# Designing a nanobody against a Hirschia response regulator

The surface this nanobody covers centers on a helix of a Hirschia response regulator receiver protein, where exposed hydrophobic side chains sit among charged ones.

Target sequence: MVIDNAQKSRARNPSILVVDDHANISKLVEAYIIKAGLSHIRIQHADCLEIACLKIESDTPDLILLDNLLPPHFDFRQSIKELDGAFSGPIILFSSEIPINIGEEDADQRLAAIISKDDISSKNFIETIQQQISI

Starting nanobody: QVKLEESGGGLVQAGGSLRLSCAASGRTSGISIMGWFRQTPGKERELVAAIGVTSDLIHYADSVKGRFTISRDNAKSTVYLQMNSLKPEDTAVYYCAAHDSSSGEFYWGPGTQVTVSS

In silico complex, binder last:
């Protein structure tokens, strides 16, 4: 029988990196993760892409939640370009508003999912997180 | 292509201060950000502080905010970490790092030991 060696070799709890220029967003994500009984998931925060790249290098996350508006970028697609060289895992767009024309550009195909910040309290938020980390 | 060299580590009593320096040499023109990481045995490497080379970016880990100050001297290609009000929990090997955002390359120093006695 072949056993999934990647799961057996995991030495630490999975982690989510929240990339958002508002620090309270990562705290909210952590609160809802804990409320859902998933307190083993570590939550990290980066308020800009430069810090995100440093954190990816030191402790690669299992999932990134990426804000659409991340100054100086006004569109997540610019942020994807900077992240692609540093991170190959799943990225979820975590935005207050869903960008118009999503699905029409190559950068959009990089996204594993799209979640509105308004849905952070929803069952769908937690289920989407679990799908990306549990796999 | 880029060489980083840390200095200023050592042994200090709790409540004391140390200043770390990191000098960068070689092909440094592409470096966009420099910073300090620390690692204790058996734990992940932790980002402590970072500073933009060409930007006003300054970042601190929550555990060091208000106690540590990062600064730079671009003429000397040197970054400093002033560590005040040191705690035993700050004991670690401190590594300087630099990121060339155009190439994606990371550069690391050999590390300097900081030991804070209780």
């Amino acid at each position: 029988m072949v056993i999934d060696n990647a799961q057996k070799s995991r030495a630490r709890n999975p982690s989510i990196l929240v990339v958002d220029d508002h620090a309270n967003i990562s705290k909210l994500v952590e609160a809802y993760i804990i409320k859902a009984g998933l307190s083993h998931i570590r939550i990290q925060h980066a308020d800009c892409l430069e810090i995100a790249c440093l954190k990816i290098e030191s402790d690669t996350p299992d999932l990134i939640l990426l804000d659409n508006l991340l100054p100086p970028h006004f569109d997540f697609r610019q942020s994807i370009k900077e992240l692609d060289g540093a991170f190959s895992g799943p990225i979820i767009l975590f935005s207050s508003e869903i960008p118009i024309n999503i699905g029409e550009e190559d950068a959009d195909q990089r996204l594993a999912a799209i979640i509105s910040k308004d849905d952070i309290s929803s069952k769908n938020f937690i289920e989407t997180i679990q799908q990306q980390i549990s796999i | 292509q880029v060489k980083l060299e840390e200095s200023g580590g050592g042994l200090v009593q709790a409540g004391g201060s140390l200043r770390l320096s990191c000098a960068a040499s070689g092909r440094t023109s592409g470096i966009s950000i420099m910073g300090w990481f620390r690692q204790t045995p058996g734990k992940e490497r932790e980002l402590v502080a970072a500073i933009g080379v060409t930007s006003d970016l300054i970042h601190y880990a929550d555990s060091v905010k208000g106690r540590f100050t990062i600064s730079r001297d671009n003429a000397k290609s040197t970054v400093y970490l002033q560590m005040n009000s040191l705690k035993p929990e700050d004991t670690a090997v401190y590594y300087c790092a630099a990121h060339d955002s155009s190439s994606g390359e990371f550069y690391w120093g050999p590390g300097t030991q900081v030991t804070v006695s209780s």

Numbering runs sequentially along each chain, with no antibody scheme. At the start, the nanobody's binding loops (CDRs) and framework meet the target's Glu50, Ile51, Leu54, Lys55, Glu57 and Ser58 on the helix, and Arg12, Cys48 and Asp59 in loops. All structures and binding outcomes here are computed, not measured. Each step makes paired substitutions in the running best nanobody, so their individual effects are mostly inferred.

1. What does Leu57Phe + Phe106Trp do? Predicted binding is far weaker, and the starting design remains the running best. Leu57 in CDR2 rests against target Cys48 and Ile51, and Phe106 in CDR3 against target Leu54 and Glu57. Both replacements are bulkier and may crowd the helix, but the variant cannot be placed reliably enough to tell.

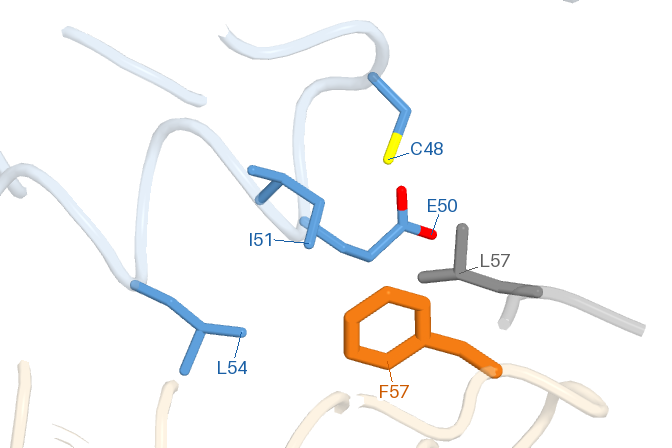
Leu57Phe near target Cys48, Ile51 and Leu54, with the old side chain gray, the new one orange and target residues blue. The close-ups each come from a single predicted structure, whose polar contacts are dashed; the text goes by what most predictions agree on, which may be fewer bonds.

2. How does Ser101Arg + Phe106Asn, both in CDR3, fare? It is a better predicted binder and becomes the running best. Ser101 makes no consistent contact, whereas arginine forms salt bridges with target Glu50 and Glu82, touches Pro72 and hydrogen-bonds to His73. Asn106 keeps phenylalanine's contact with target Leu54 and adds hydrogen bonds to Glu57 and the Cys53 backbone. Hydrophobic contacts also shift, with binder Ala50 now meeting target Ile51. Either substitution could supply the gain.

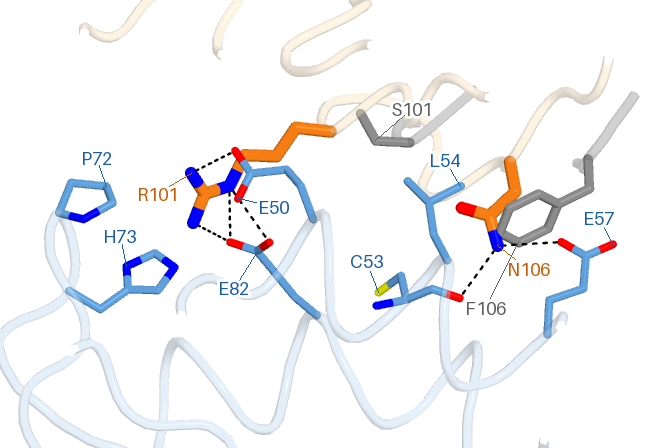
Ser101Arg and Phe106Asn with target Glu50, Cys53, Leu54, Glu57 and Glu82.

3. What follows from His59Lys + Arg101Tyr? The variant is a much poorer predicted binder, with no dependable placement. His59 in CDR2 lies against target Ile51, an unpromising partner for a charged lysine. Tyrosine at 101 cannot make arginine's salt bridges to target Glu50 and Glu82.

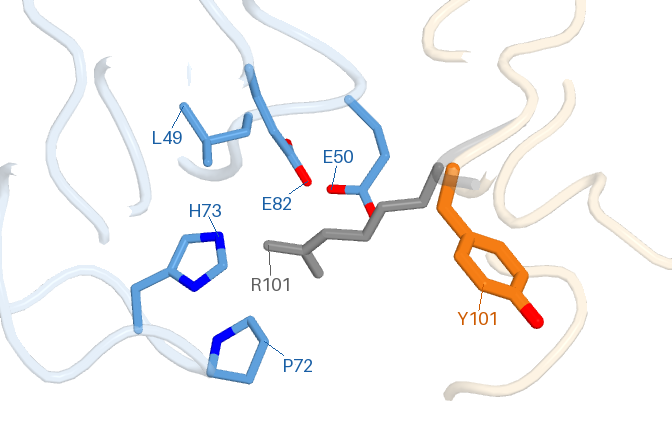
Arg101Tyr beside target Glu50, Pro72, His73 and Glu82.

4. And His59Tyr + His99Asn? This pair is predicted to destabilize the complex greatly, leaving its geometry uncertain. His99 in CDR3 covers target Glu50, Cys53 and Leu54, which the smaller asparagine may not manage. Tyrosine could also be too large where His59 meets target Ile51.

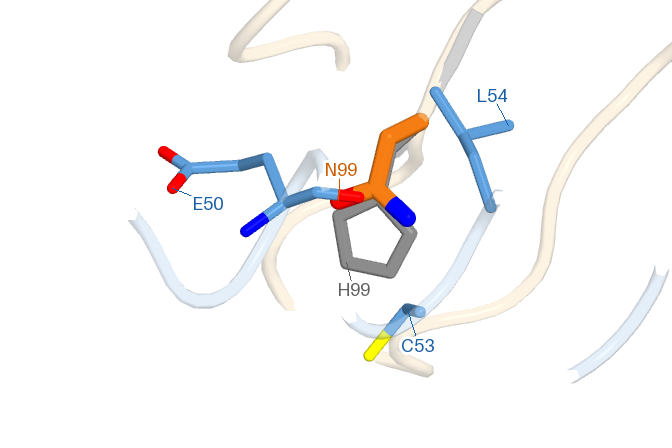
His99Asn, overlaid on the earlier pose, near target Glu50, Cys53 and Leu54.

5. Where does Ala98Ser + Asn106Tyr lead? Predicted binding is much weaker, and no clear arrangement emerges. Ala98 in CDR3 only grazes target Leu54, while tyrosine removes the amide that hydrogen-bonds to target Cys53 and Glu57. The starting design accommodates phenylalanine at 106, however, so a ring alone does not explain so large a drop.

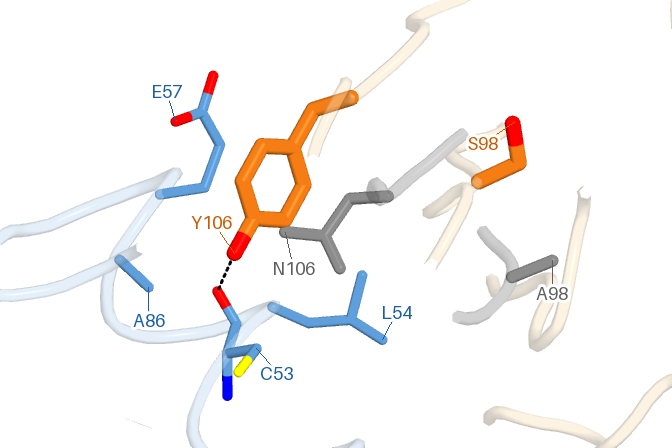
Asn106Tyr and Ala98Ser with target Cys53, Leu54 and Glu57.

6. What comes of Ile33Tyr + Ala50Leu? The variant is expected to be a far weaker binder and has no trustworthy fit. Ile33 in CDR1 touches target Glu50 and Ile51, and binder Ala50 in CDR2 also meets Ile51. Enlarging both may overfill that space.

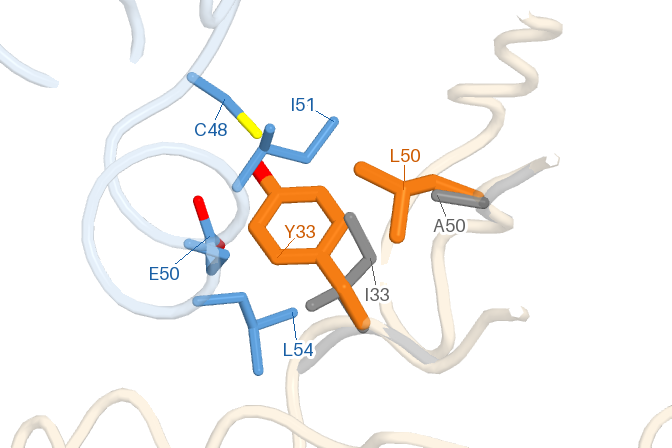
Ile33Tyr and Ala50Leu, overlaid on the earlier pose, around target Glu50 and Ile51.

7. How about Ile33Leu + Arg101Tyr? Predicted binding is far weaker, with the nanobody's position unresolved. Leucine keeps isoleucine's size and hydrophobicity beside target Glu50 and Ile51, though its branching differs. Losing Arg101's charge near the target glutamates is the larger chemical change and the likelier cause.

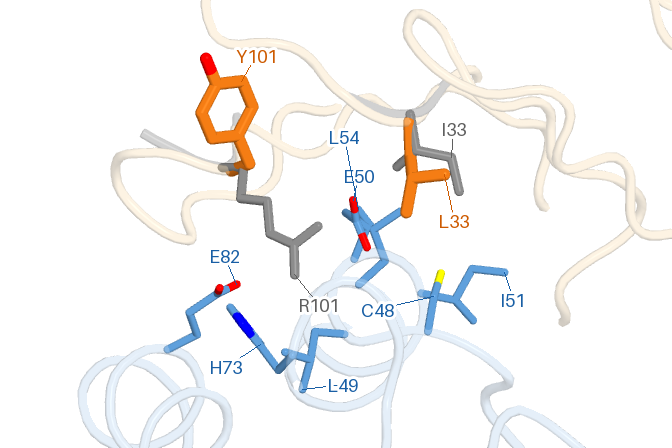
Arg101Tyr and Ile33Leu, overlaid on the earlier pose, near target Glu50, Ile51 and Glu82.

8. What happens with Ile33Val + Arg101Tyr? It is a far poorer predicted binder that cannot be placed with confidence. Valine has less reach toward target Ile51, and the salt bridges from 101 are again impossible. Tyr101 has now accompanied a large loss with different partners, which points toward it.

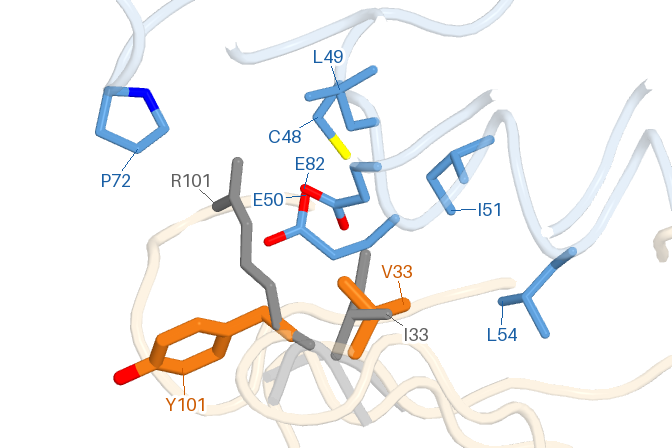
Arg101Tyr and Ile33Val with target Glu50, Ile51, Pro72 and Glu82.

9. What is the effect of Ala97Trp + Arg101Ser? The pair is predicted to destabilize the complex severely, and new contacts cannot be read. Ala97, at the base of CDR3, sits against target Leu54, probably without room for tryptophan. Serine gives up the salt bridges, but the starting design docks with Ser101, so Trp97 may share the blame.

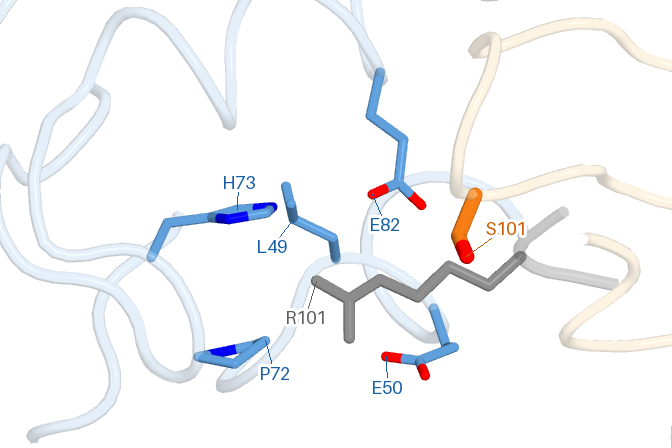
Arg101Ser near target Glu50, Pro72, His73 and Glu82.

10. How does Ile33Lys + Leu57Asn compare? It is expected to be a much weaker binder, with no settled orientation. Lysine might seem to suit target Glu50, but Ile33 also touches Ile51, and Leu57 rests on target Cys48. Making both positions polar plausibly spoils this hydrophobic patch.

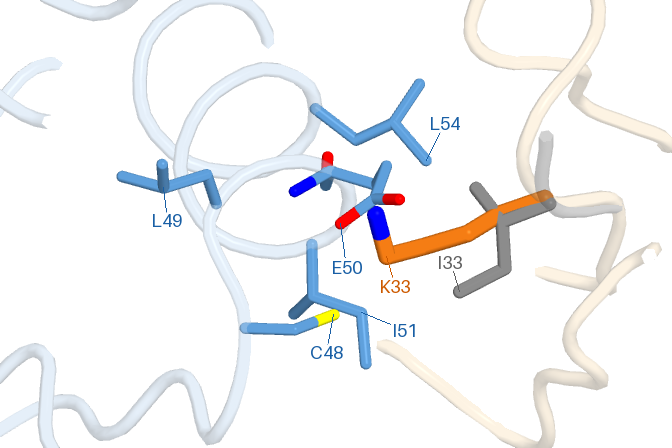
Ile33Lys, overlaid on the earlier pose, near target Cys48, Glu50 and Ile51.

11. What about Ile33Phe + Asn106Ser? Predicted binding is far weaker, and the modelled fit is unreliable. A rigid ring may sit badly where Ile33 meets target Glu50 and Ile51. Serine is probably too short to bridge target Cys53 and Glu57 as asparagine does.

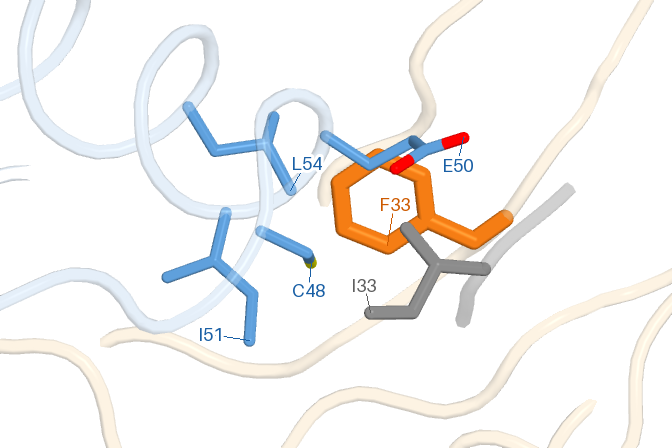
Ile33Phe beside target Cys48, Glu50, Ile51 and Leu54.

12. What does Ile33Val + Arg101Lys bring? It is a poorer predicted binder, though it still docks, and the step 2 design remains the running best. Val33 keeps target Glu50 but loses Ile51, and binder Leu57 leaves target Cys48. Lys101 retains the salt bridges to target Glu50 and Glu82 without arginine's Pro72 and His73 contacts. This variant differs from step 8 only in having lysine rather than tyrosine at 101, which supports the value of positive charge there.

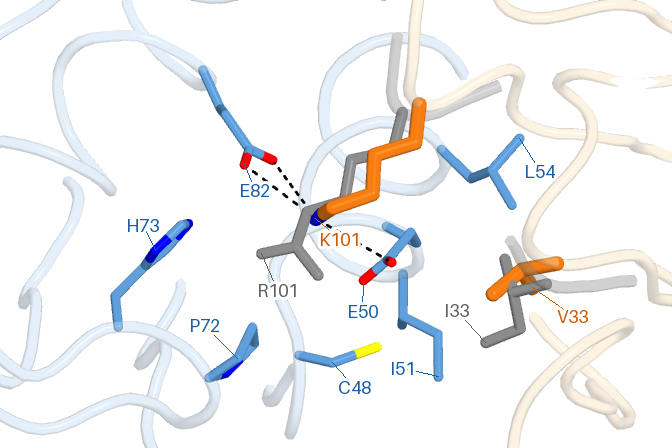
Arg101Lys and Ile33Val with target Glu50, Ile51, Pro72, His73 and Glu82.

13. What results from Ser32Arg + Gly104Lys? Predicted binding is stronger, and both substitutions carry forward. In CDR1, Arg32 stays against target Glu50 but loses serine's hydrogen bond to it. In CDR3, where Gly104 has no lasting contact, lysine hydrogen-bonds to the backbone of target Lys81. Framework Leu47 loses touch with target Ile51. The new bond may help, as may extra positive charge near an acidic surface.

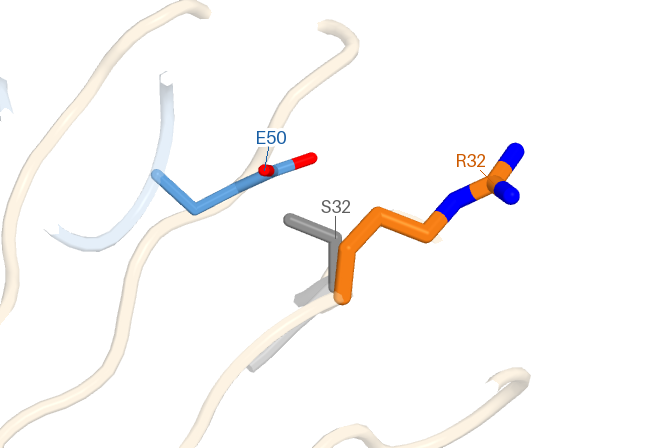
Ser32Arg next to target Glu50.

14. How does Ile33Val + Ala50Gln turn out? It is a much poorer predicted binder, with no convincing placement. Ile33 now touches target Cys48, Glu50 and Ile51, and binder Ala50 touches Ile51. Since a Val33 variant still docks in step 12, suspicion falls more on the larger, polar glutamine.

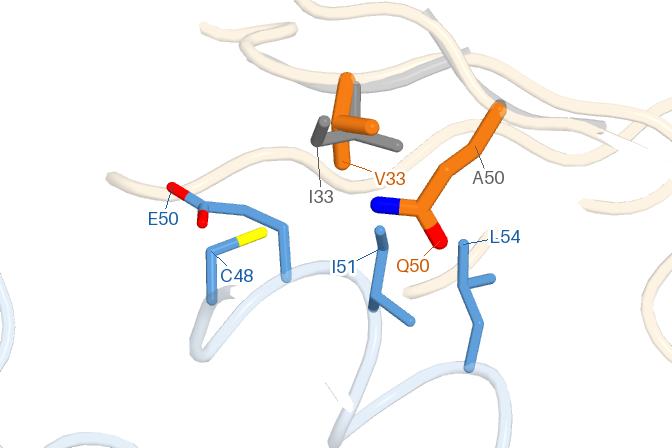
Ile33Val and Ala50Gln, overlaid on the earlier pose, around target Cys48, Glu50 and Ile51.

15. What does His59Thr + His99Arg do? The pair is predicted to stabilize the complex and joins the running best. His59 by now hydrogen-bonds to target Asp47, and threonine does the same. Arg99 covers target Glu50, Cys53 and Leu54, as histidine did. These unchanged contacts do not explain the gain, although arginine's charge may suit the acidic surroundings.

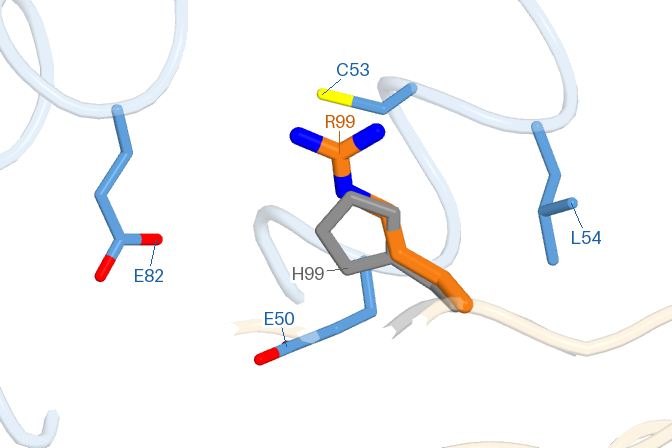
His99Arg with target Glu50, Cys53, Leu54 and Glu82.

16. And Leu57Thr + Asn106Arg? The variant is expected to be a far weaker binder, and its position is uncertain. Threonine offers target Cys48 less hydrophobic surface than leucine. Arginine could in principle pair with target Glu57, but may be too long for asparagine's niche beside the Cys53 backbone.

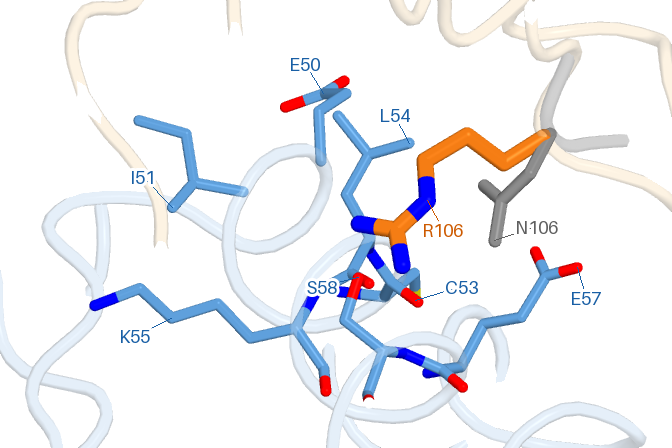
Asn106Arg, overlaid on the earlier pose, near target Cys53, Leu54 and Glu57.

17. What follows from Ala97Val + Asn106Asp? Predicted binding is much weaker, with no reliable structure for the complex. Valine adds bulk where Ala97 meets target Leu54. Aspartate resembles asparagine in shape, but lacks its hydrogen-bond donor and would bring a negative charge close to target Glu57.

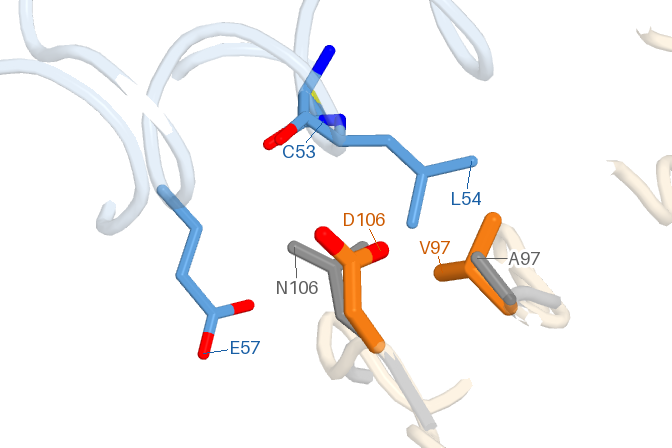
Asn106Asp and Ala97Val, overlaid on the earlier pose, with target Cys53, Leu54 and Glu57.

The overall best comes from step 15 and carries Ser32Arg + His59Thr + His99Arg + Ser101Arg + Gly104Lys + Phe106Asn. It is a far better predicted binder than the start, with a confidently modelled interface.

Final nanobody: QVKLEESGGGLVQAGGSLRLSCAASGRTSGIRIMGWFRQTPGKERELVAAIGVTSDLITYADSVKGRFTISRDNAKSTVYLQMNSLKPEDTAVYYCAARDRSSKENYWGPGTQVTVSS

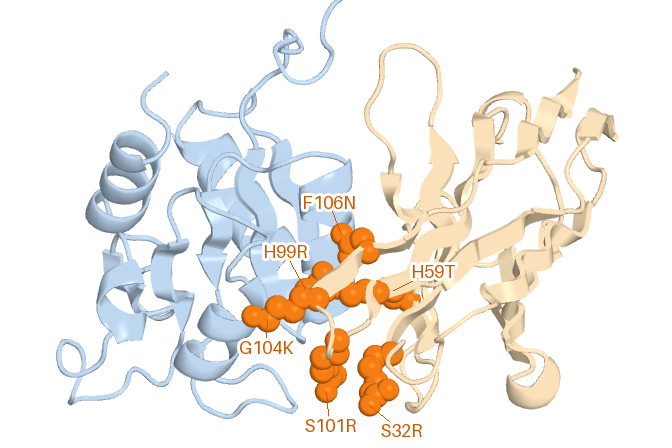
The whole final complex, with the target pale blue, the binder pale orange and side chains that differ from the start as orange spheres.

What does this target want from a binder? The predictions favor positive charge around its Glu50 and Glu82, most clearly arginine at binder position 101. Arg32, Arg99 and Lys104 fit that pattern, though none is tested alone. They also favor asparagine at 106, hydrogen-bonding to target Glu57 and the Cys53 backbone, and threonine at 59, bonding to target Asp47.

The target's hydrophobic patch of Cys48, Ile51 and Leu54 is best served in these models by the nanobody's original Ile33, Ala50, Leu57 and Ala97. Framework Phe37, Leu47 and Trp108 cover more of the helix, and binder Asp62 forms a salt bridge with target Lys27.

With the caution that substitutions come in pairs, the predictions argue against enlarging binder Ala50 or Ala97, replacing Ile33, Leu57 or Asn106, and removing the charge at 101. Positive charge is not a general remedy, since variants with lysine at 33 or 59, or arginine at 106, are all far poorer predicted binders.